Designing a nanobody against a Fur family transcriptional regulator

The target was a Fur family transcriptional regulator from Lachnospiraceae, or possibly one domain of it: MEMIISFKSCEVIYMCQEERFQEVLNQLKKAGYRITEQRKLLLHIILNNEYSSCKEIYYAAKKQDDKVGIATVYRTVQLLEDMELIHKEMVVRI

The binder was a nanobody that began as: QVQLVESGGALVQPGGSLRLSCAASGFTFGAAPMRWYRQAPGKEREWVAAITGILGRKTYEDSVKGRFTISRDDARNTVYLQMNSLKPEDTAVYYCAAYEVREPPDSDGLTKYYHWGQGTQVTVSS

This is the structural model for those sequences.
């Protein structure tokens, strides 16, 4: 049984992925949330993939920053879920 | 002290329209998701619509899609529900809710609060 993180597609049809990422960053900064380099990296990975497991997010992040810990992944995912930017689903995998 | 106050509920005839408002005090929406729920007599409270603080993504329960529109005005700290083509089955007390997430300084922890309004009555009847 595996948790799959889904980011629902942006409803702004003409906003490309990089513009969406920058807009999310700007809105998080305006709301007073911390934007570390590791949080930026994780956000970029999560928002550019419609479906990812926490393992996939972790391994993708670790390729770019070897110091990323799994706990940082879970905390970032929890923040985004609490803002309803992402949704968790339980799936059965073979 | 945080308060959410709904207004705009009324008695209307089928096919009519109403606009509900939910004004917040003691709490600035920021990135908080905002939602509308409703509760008809003898039924469980059900979700109606949501709008995210980030990107303003709107979602709706199937029975209200195309008839209801959620929106937010962060400058006025207010969320709205425009209800068109009202039906008798839309009769309910309507509640707004906010999911506030605070990130304490110098901490990886999150503190979460869920706030409810008192409700406003919508009655759709001939």
């Amino acid at each position: 049984m595996e948790m799959i993180i889904s980011f629902k597609s942006c409803e702004v049809i003409y906003m490309c992925q990089e513009e969406r990422f920058q807009e999310v960053l700007n809105q998080l900064k305006k709301a007073g949330y911390r934007i570390t380099e590791q949080r930026k990296l994780l956000l970029h990975i999560i928002l550019n993939n419609e479906y990812s497991s926490c393992k996939e997010i972790y391994y993708a992040a670790k390729k770019q920053d070897d110091k990323v810990g799994i706990a940082t992944v879970y905390r970032t995912v929890q923040l985004l879920e609490d803002m309803e930017l992402i949704h968790k689903e339980m799936v059965v995998r073979i | 002290q945080v308060q959410l106050v709904e207004s705009g509920g009324a008695l209307v005839q089928p096919g009519g329209s109403l606009r509900l408002s939910c004004a917040a005090s003691g709490f600035t929406f920021g990135a908080a998701p905002m939602r509308w729920y409703r509760q008809a007599p003898g039924k469980e409270r059900e979700w109606v619509a949501a709008i995210t603080g980030i990107l303003g993504r709107k979602t709706y329960e199937d029975s209200v899609k195309g008839r209801f529109t959620i929106s937010r005005d962060d400058a006025r700290n207010t969320v709205y529900l425009q209800m068109n083509s009202l039906k008798p089955e839309d009769t309910a007390v309507y509640y707004c809710a906010a999911y506030e997430v605070r990130e304490p300084p110098d901490s990886d922890g999150l503190t979460k609060y869920y706030h409810w309004g008192q409700g406003t009555q919508v009655t759709v009847s001939s």

The site was mostly helical. Target Val24, Leu28 and Leu85 formed a hydrophobic patch beside Gln27, covered by Ile54 and Leu55 of the binder's CDR2 loop. Target Asp82 and Glu84 made an acidic stretch, with salt bridges to binder Lys112 and Arg35, respectively. Target Arg34, Arg39 and Arg75 made a basic region near Tyr33, met by Glu103 and Asp108 of the binder's CDR3.

Residues are numbered sequentially along each chain, not by an antibody scheme. All structures and binding effects here were model predictions, and experiments might show something different.

1. The first variant, I54V+S107Y, reduced predicted binding relative to the starting design, our first incumbent. Binder Ile54 had rested against target Val24, Gln27, Leu28 and Leu85, while Ser107 only grazed target Arg34. Valine is a carbon shorter and may have filled the patch less well, but the variant had no reliable docked structure in which to check this.

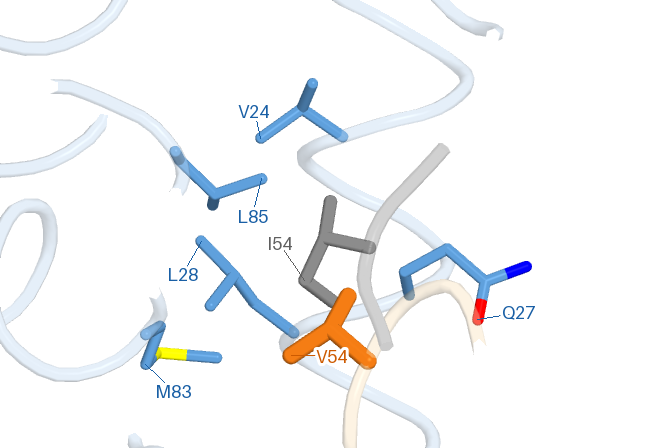
I54V is shown with the old side chain in gray, the new one in orange, and target Val24, Gln27, Leu28 and Leu85 in blue. Dashes in these pictures mark polar contacts in a single prediction; the discussion ignores those that don't recur across predictions.

2. With P33N+L55G, predicted binding was essentially unchanged, and the incumbent stayed. In CDR1, Pro33 had lain against target Met83 and Glu84, whereas asparagine hydrogen-bonded to Glu84. Glycine at binder position 55 gave up packing on target Arg20, Glu23 and Val24 but kept the backbone hydrogen bond to Gln27. Binder Lys112 also gained packing on target Asp82, so gains and losses may have cancelled.

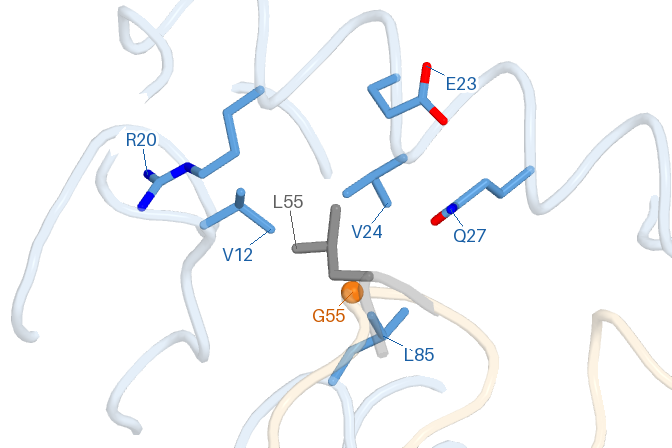
L55G is shown beside target Arg20, Glu23, Val24 and Gln27.

3. Next came R35H+I54F, and predicted binding was reduced. The variant could not be placed with confidence. Histidine, shorter and mostly neutral, would hardly replace binder Arg35 in its salt bridge to target Glu84, and a rigid ring at position 54 might crowd the hydrophobic patch. Either substitution could have been responsible.

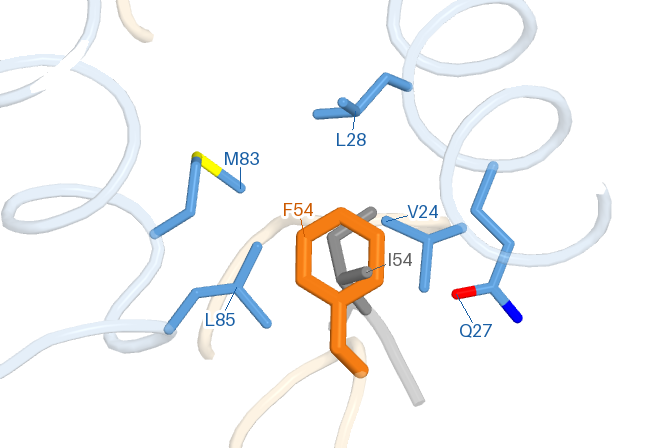
I54F is shown among target Val24, Gln27, Leu28 and Leu85.

4. Y99H+S107K left predicted binding about the same and was not kept. In CDR3, histidine leaned on target Asp82 as tyrosine had, while Lys107 found no lasting partner in place of serine's light touch on target Arg34. Binder Lys112 again added packing on Asp82. Either ring seemed acceptable at position 99.

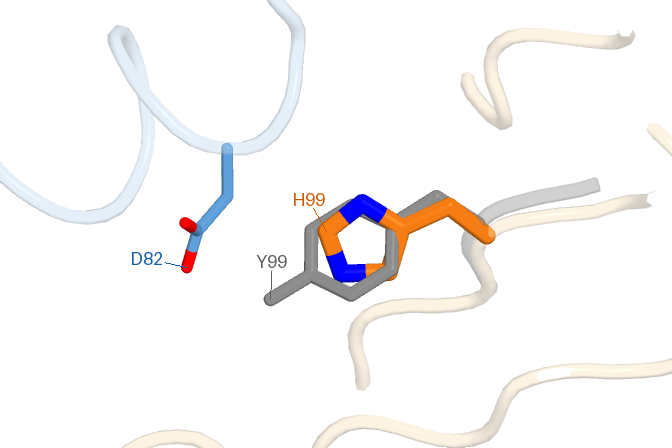
Y99H is shown next to target Asp82.

5. For R57H+P104I, predicted binding was reduced. Binder Arg57 had hydrogen-bonded to the backbone of target Glu84, and Pro104 had only brushed target Arg34. No dependable complex emerged. Histidine may have lacked arginine's reach, or losing the proline may have loosened CDR3.

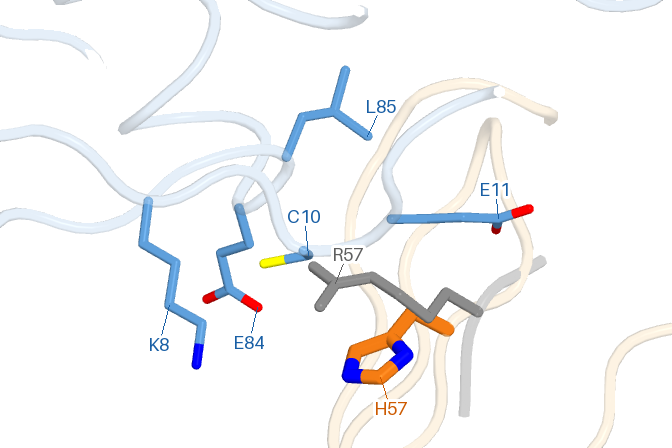
R57H appears with target Cys10, Glu11, Glu84 and Leu85.

6. Changing neighbouring CDR2 residues with I54W+L55T reduced predicted binding. The original aliphatic pair had covered the target helix around Val24 and Gln27. Tryptophan is much bulkier than isoleucine, and threonine smaller and more polar than leucine, so a poorer fit was plausible, although the new contacts could not be established.

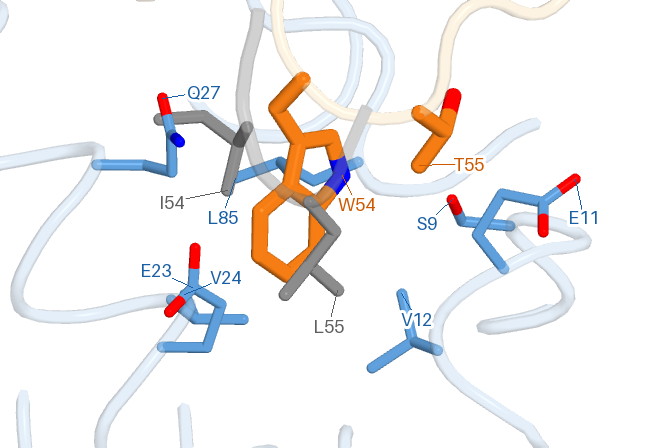
I54W+L55T is shown against target Glu23, Val24, Gln27 and Leu85.

7. The variant I54Y+L110F also showed reduced predicted binding, and its position on the target was uncertain. Binder Leu110, in CDR3, had nestled against target Gln78 and Leu79. Both substitutions put a broad aromatic ring where a branched aliphatic side chain had fitted, and either place may have lacked room.

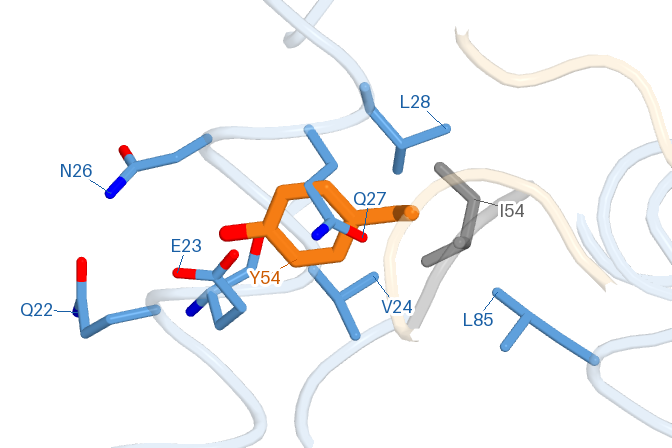
I54Y, laid onto the earlier design's pose, is shown with target Val24, Gln27 and Leu28.

8. With I54R+E103D, predicted binding was reduced, and no trustworthy arrangement was found. Arginine brought a charge to the position facing the target's hydrophobic patch, where burial would probably be costly. Aspartate kept the charge with which binder Glu103 had engaged target Arg34 and Arg39, but shortened its reach. This variant could not separate those effects.

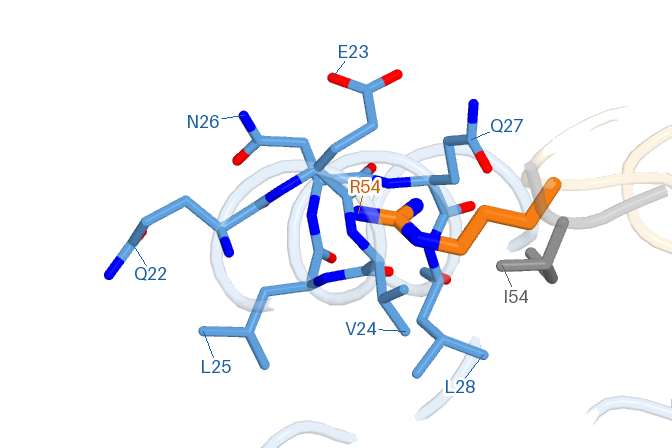
I54R, laid onto the earlier design's pose, appears beside target Glu23, Val24, Gln27 and Leu28.

9. I54V+P104E reduced predicted binding. An acid at binder position 104 might have suited nearby target Arg34, but there was no convincing complex to show such a pairing. Valine at 54 had now fared poorly with different companions, which suggested, without proving, that the patch needed isoleucine's full length.

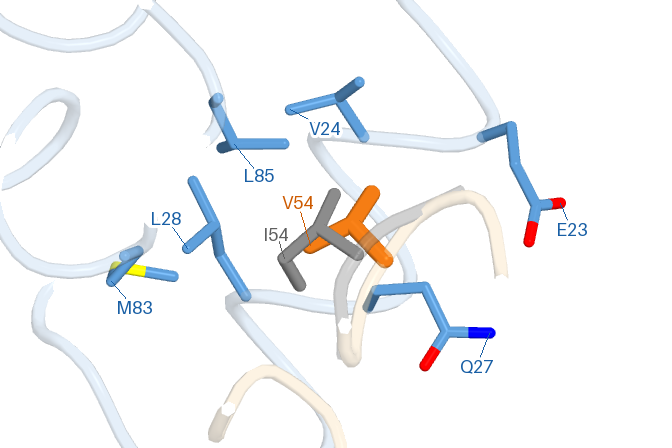
I54V is shown facing target Val24, Leu28, Met83 and Leu85.

10. When P33Q+V101I was tried, predicted binding was reduced, leaving the starting design as incumbent. Binder Val101 had made a backbone hydrogen bond to target Tyr33 and packed against Asp82, while binder Pro33 sat on target Met83 and Glu84. Both replacements were larger and might have crowded this stretch, but the docking was too uncertain to tell.

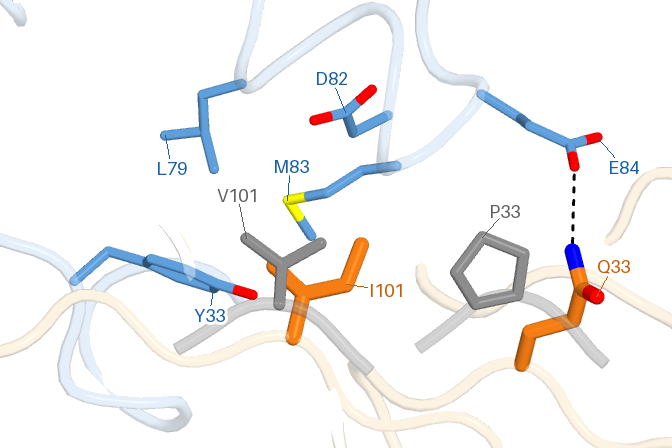
P33Q+V101I is shown with target Tyr33, Asp82, Met83 and Glu84.

11. E103D+D108P improved predicted binding and became the incumbent. Binder Asp103 still lay against target Tyr33, but its salt bridges now went to Arg39 and Arg75 instead of Arg34 and Arg39. Proline at 108 gave up that position's bridge to target Arg75, while binder Pro104 gained a backbone hydrogen bond to the same arginine. Binder Leu55 and Arg57 also picked up target Phe7 and Cys10, respectively. The shorter acid and stiffer backbone may together have settled CDR3, and E103D now looked the less likely culprit in variant 8.

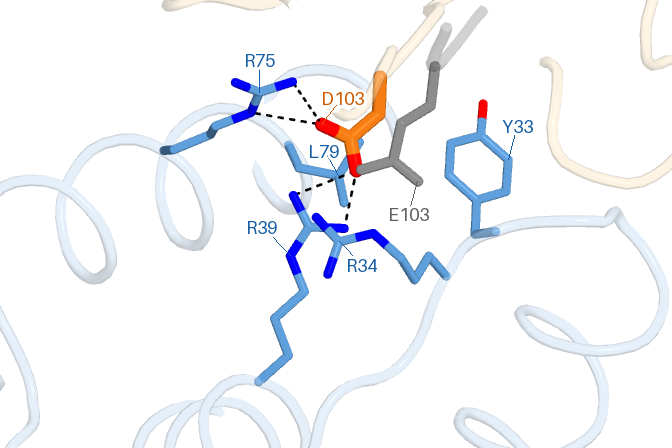
E103D is shown among target Tyr33, Arg34, Arg39 and Arg75.

12. Against this new incumbent, L55F+P108D reduced predicted binding. Binder Phe55 reached target Val12, Met15 and Leu85, but lost Phe7 and the backbone hydrogen bond to Gln27. Restoring binder Asp108 did not restore its salt bridge to target Arg75. Elsewhere, binder Val101 gained target Met83, and binder Ala31 lost target Tyr33. Wider packing apparently did not make up for the lost hydrogen bond, the lost proline, or both.

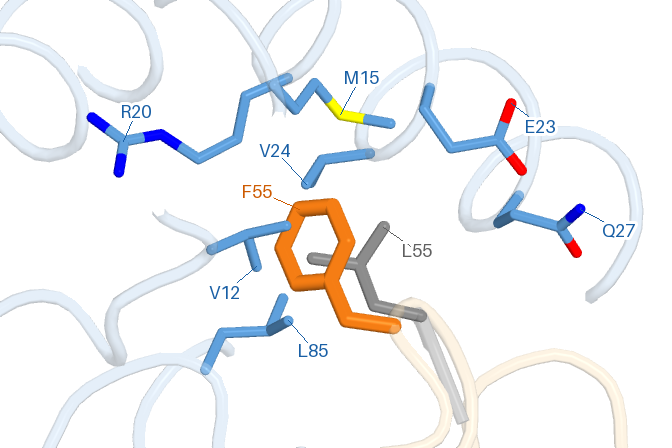
L55F appears with target Val12, Met15, Val24, Gln27 and Leu85.

13. With D103Y+L110I, predicted binding was greatly reduced, and the nanobody had no clear placement. Tyrosine removed the charge that had paired binder Asp103 with target Arg39 and Arg75, which seemed the likelier cause. Isoleucine, however, also reshaped a side chain that had rested on target Arg75, Gln78 and Leu79.

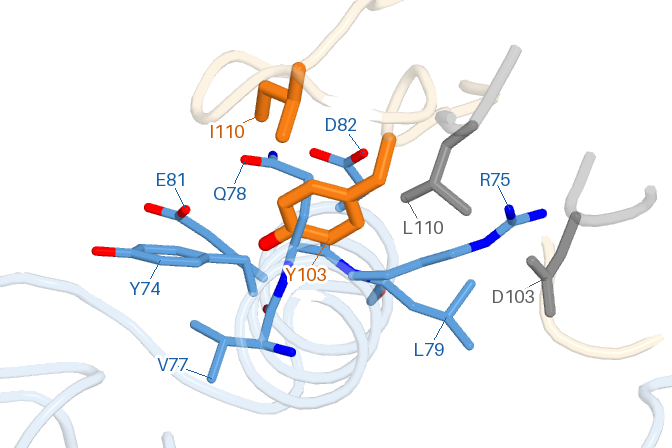
D103Y+L110I, laid onto the earlier design's pose, is shown near target Arg75, Gln78 and Leu79.

14. G30R+L55H sharply reduced predicted binding. Binder Gly30, in CDR1, had only skimmed target Ala31, while Leu55 had packed against target Phe7, Arg20, Glu23 and Val24. Arginine may have been too bulky, or a polar ring ill suited to leucine's place. Without a credible complex, the contacts could not settle the matter.

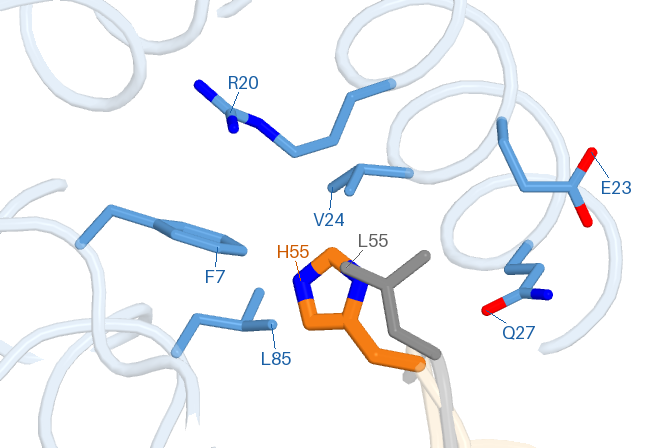
L55H, laid onto the earlier design's pose, is shown with target Phe7, Arg20, Glu23 and Val24.

15. For D103W+P105Q, the reduction in predicted binding was large, and no reliable binding mode emerged. Binder Pro105 had made only glancing contact with target Arg34 and Arg75, though it may have shaped the loop. As in variant 13, an aromatic residue had displaced the acid at 103, strengthening the inference that the target's arginines favored a negative charge there.

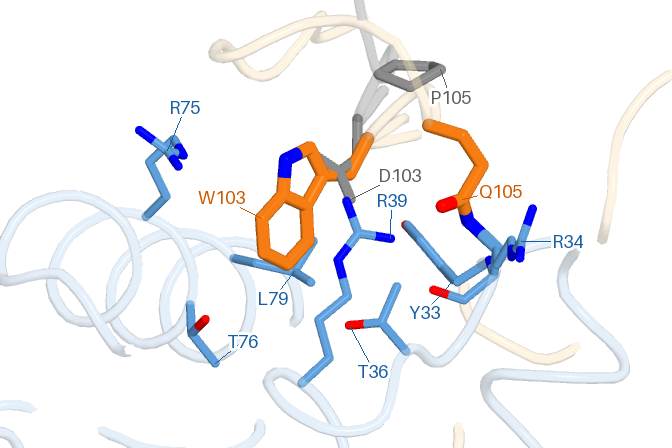
D103W+P105Q is shown beside target Tyr33, Arg34, Arg39 and Arg75.

16. The single substitution L110V improved predicted binding and was carried forward. Leucine had touched target Arg75, Gln78 and Leu79, whereas valine kept only Leu79. Meanwhile, binder Val101 gained packing on target Met83 and binder Asp103 on target Leu79, and binder Leu55 exchanged target Phe7 for Val12. Here the credit belonged to one substitution, perhaps because a smaller side chain let the rest of CDR3 sit closer.

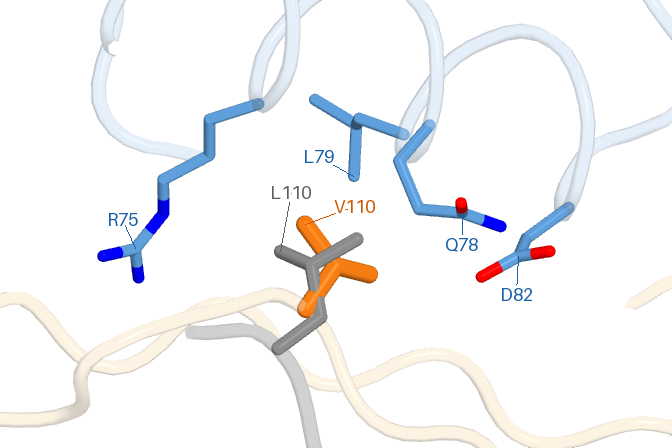
L110V is shown against target Arg75, Gln78, Leu79 and Asp82.

17. With P33N+P105D, predicted binding improved, giving a new incumbent. Binder Asn33 traded proline's packing for a hydrogen bond to the backbone of target Asp82. Binder Asp105 formed salt bridges with target Arg39 and Arg75, where proline had simply leaned on Arg34. Binder Asp106 now paired with Arg34, and Pro104 settled on target Arg75 and Leu79, while binder Asp103 let go of Arg34, Arg75 and Leu79. Sharing the arginines among several acids plausibly helped, though neither substitution was tested alone.

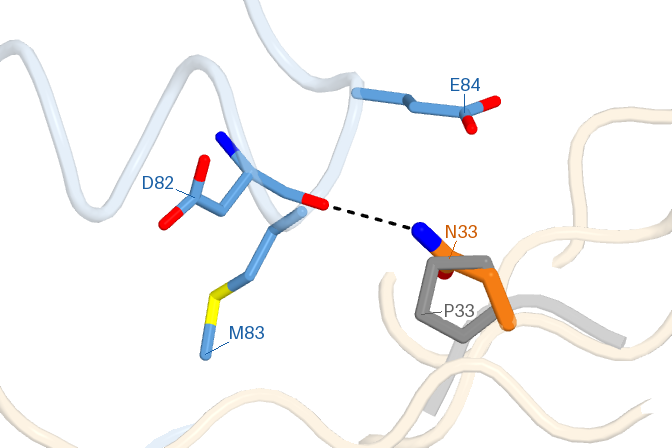
P33N is shown next to target Asp82, Met83 and Glu84.

18. G53A+V101I improved predicted binding, and both substitutions were kept. Binder Ala53, like glycine, scarcely met target Gln27. Binder Ile101 retained valine's backbone hydrogen bond to target Tyr33 and its packing on Asp82 and Met83, while binder Asn33 gained a hydrogen bond to the Met83 backbone. The contacts explained little, although a snugger fit was possible. V101I had fared poorly in variant 10, so its companion or background probably mattered.

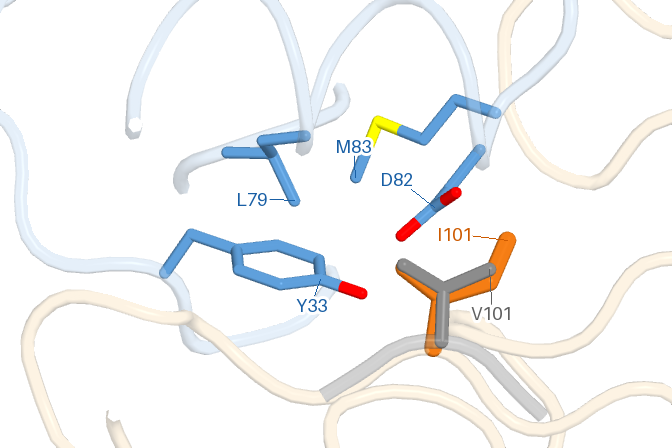
V101I appears among target Tyr33, Leu79, Asp82 and Met83.

19. N33D+D105Q greatly reduced predicted binding. Binder Asp33 lost the hydrogen bond to the backbone of target Met83 and put a negative charge near Glu84. Binder Gln105 merely rested on target Arg34, without the salt bridges to Arg39 and Arg75. Among other shifts, binder Asp103 regained target Arg75, and binder Ile54 lost target Val24. Added repulsion and lost attraction may both have contributed.

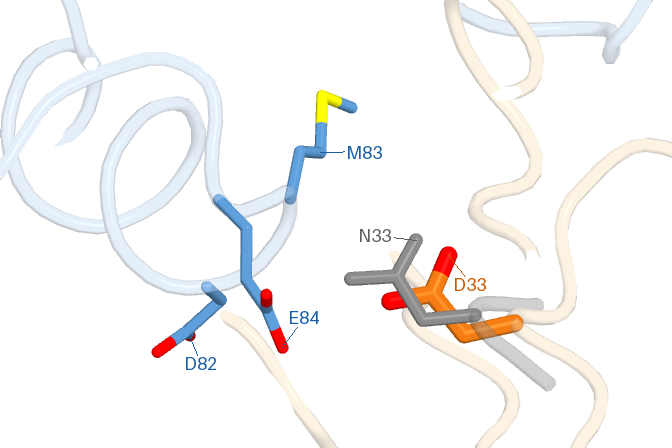
N33D is shown beside target Asp82, Met83 and Glu84.

The best design overall was variant 18, carrying P33N+G53A+V101I+E103D+P105D+D108P+L110V. Its predicted binding was greatly improved over the start, and its interface was modelled with confidence. Its sequence was: QVQLVESGGALVQPGGSLRLSCAASGFTFGAANMRWYRQAPGKEREWVAAITAILGRKTYEDSVKGRFTISRDDARNTVYLQMNSLKPEDTAVYYCAAYEIRDPDDSPGVTKYYHWGQGTQVTVSS

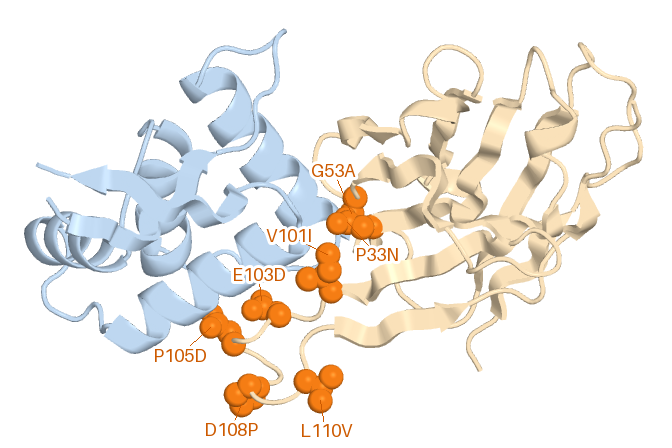
The whole final complex is shown with the target in pale blue, the binder in pale orange, and side chains that differ from the start as orange spheres.

So what did this target want from a binder? At the hydrophobic patch around target Val24, Leu28 and Leu85, the predictions favored aliphatic side chains, namely binder Ile54 and Leu55. Every variant that replaced Ile54 had reduced predicted binding, although each carried a second substitution. Position 55 tolerated glycine in one pairing, with its backbone hydrogen bond to target Gln27 intact.

At the basic region, the predictions favored short acids, with binder Asp103 and Asp105 engaging target Arg39, and Asp105 also reaching Arg75. Binder Pro104 packed on target Arg75 and Leu79, and compact valine did better than leucine at 110. Along target Asp82 to Glu84, they favored a mixture: binder Arg35 and Arg57 to pair with Glu84, neutral Asn33 to bond to the backbone, Ile101 for hydrophobic packing, and Thr111 and Lys112 against Asp82.

The things to avoid, as far as paired substitutions could show, were aromatic, charged or shorter side chains at binder position 54, rings at 55, histidine in place of Arg35 or Arg57, loss of the acids at 103 and 105, and a negative charge at 33 beside target Glu84.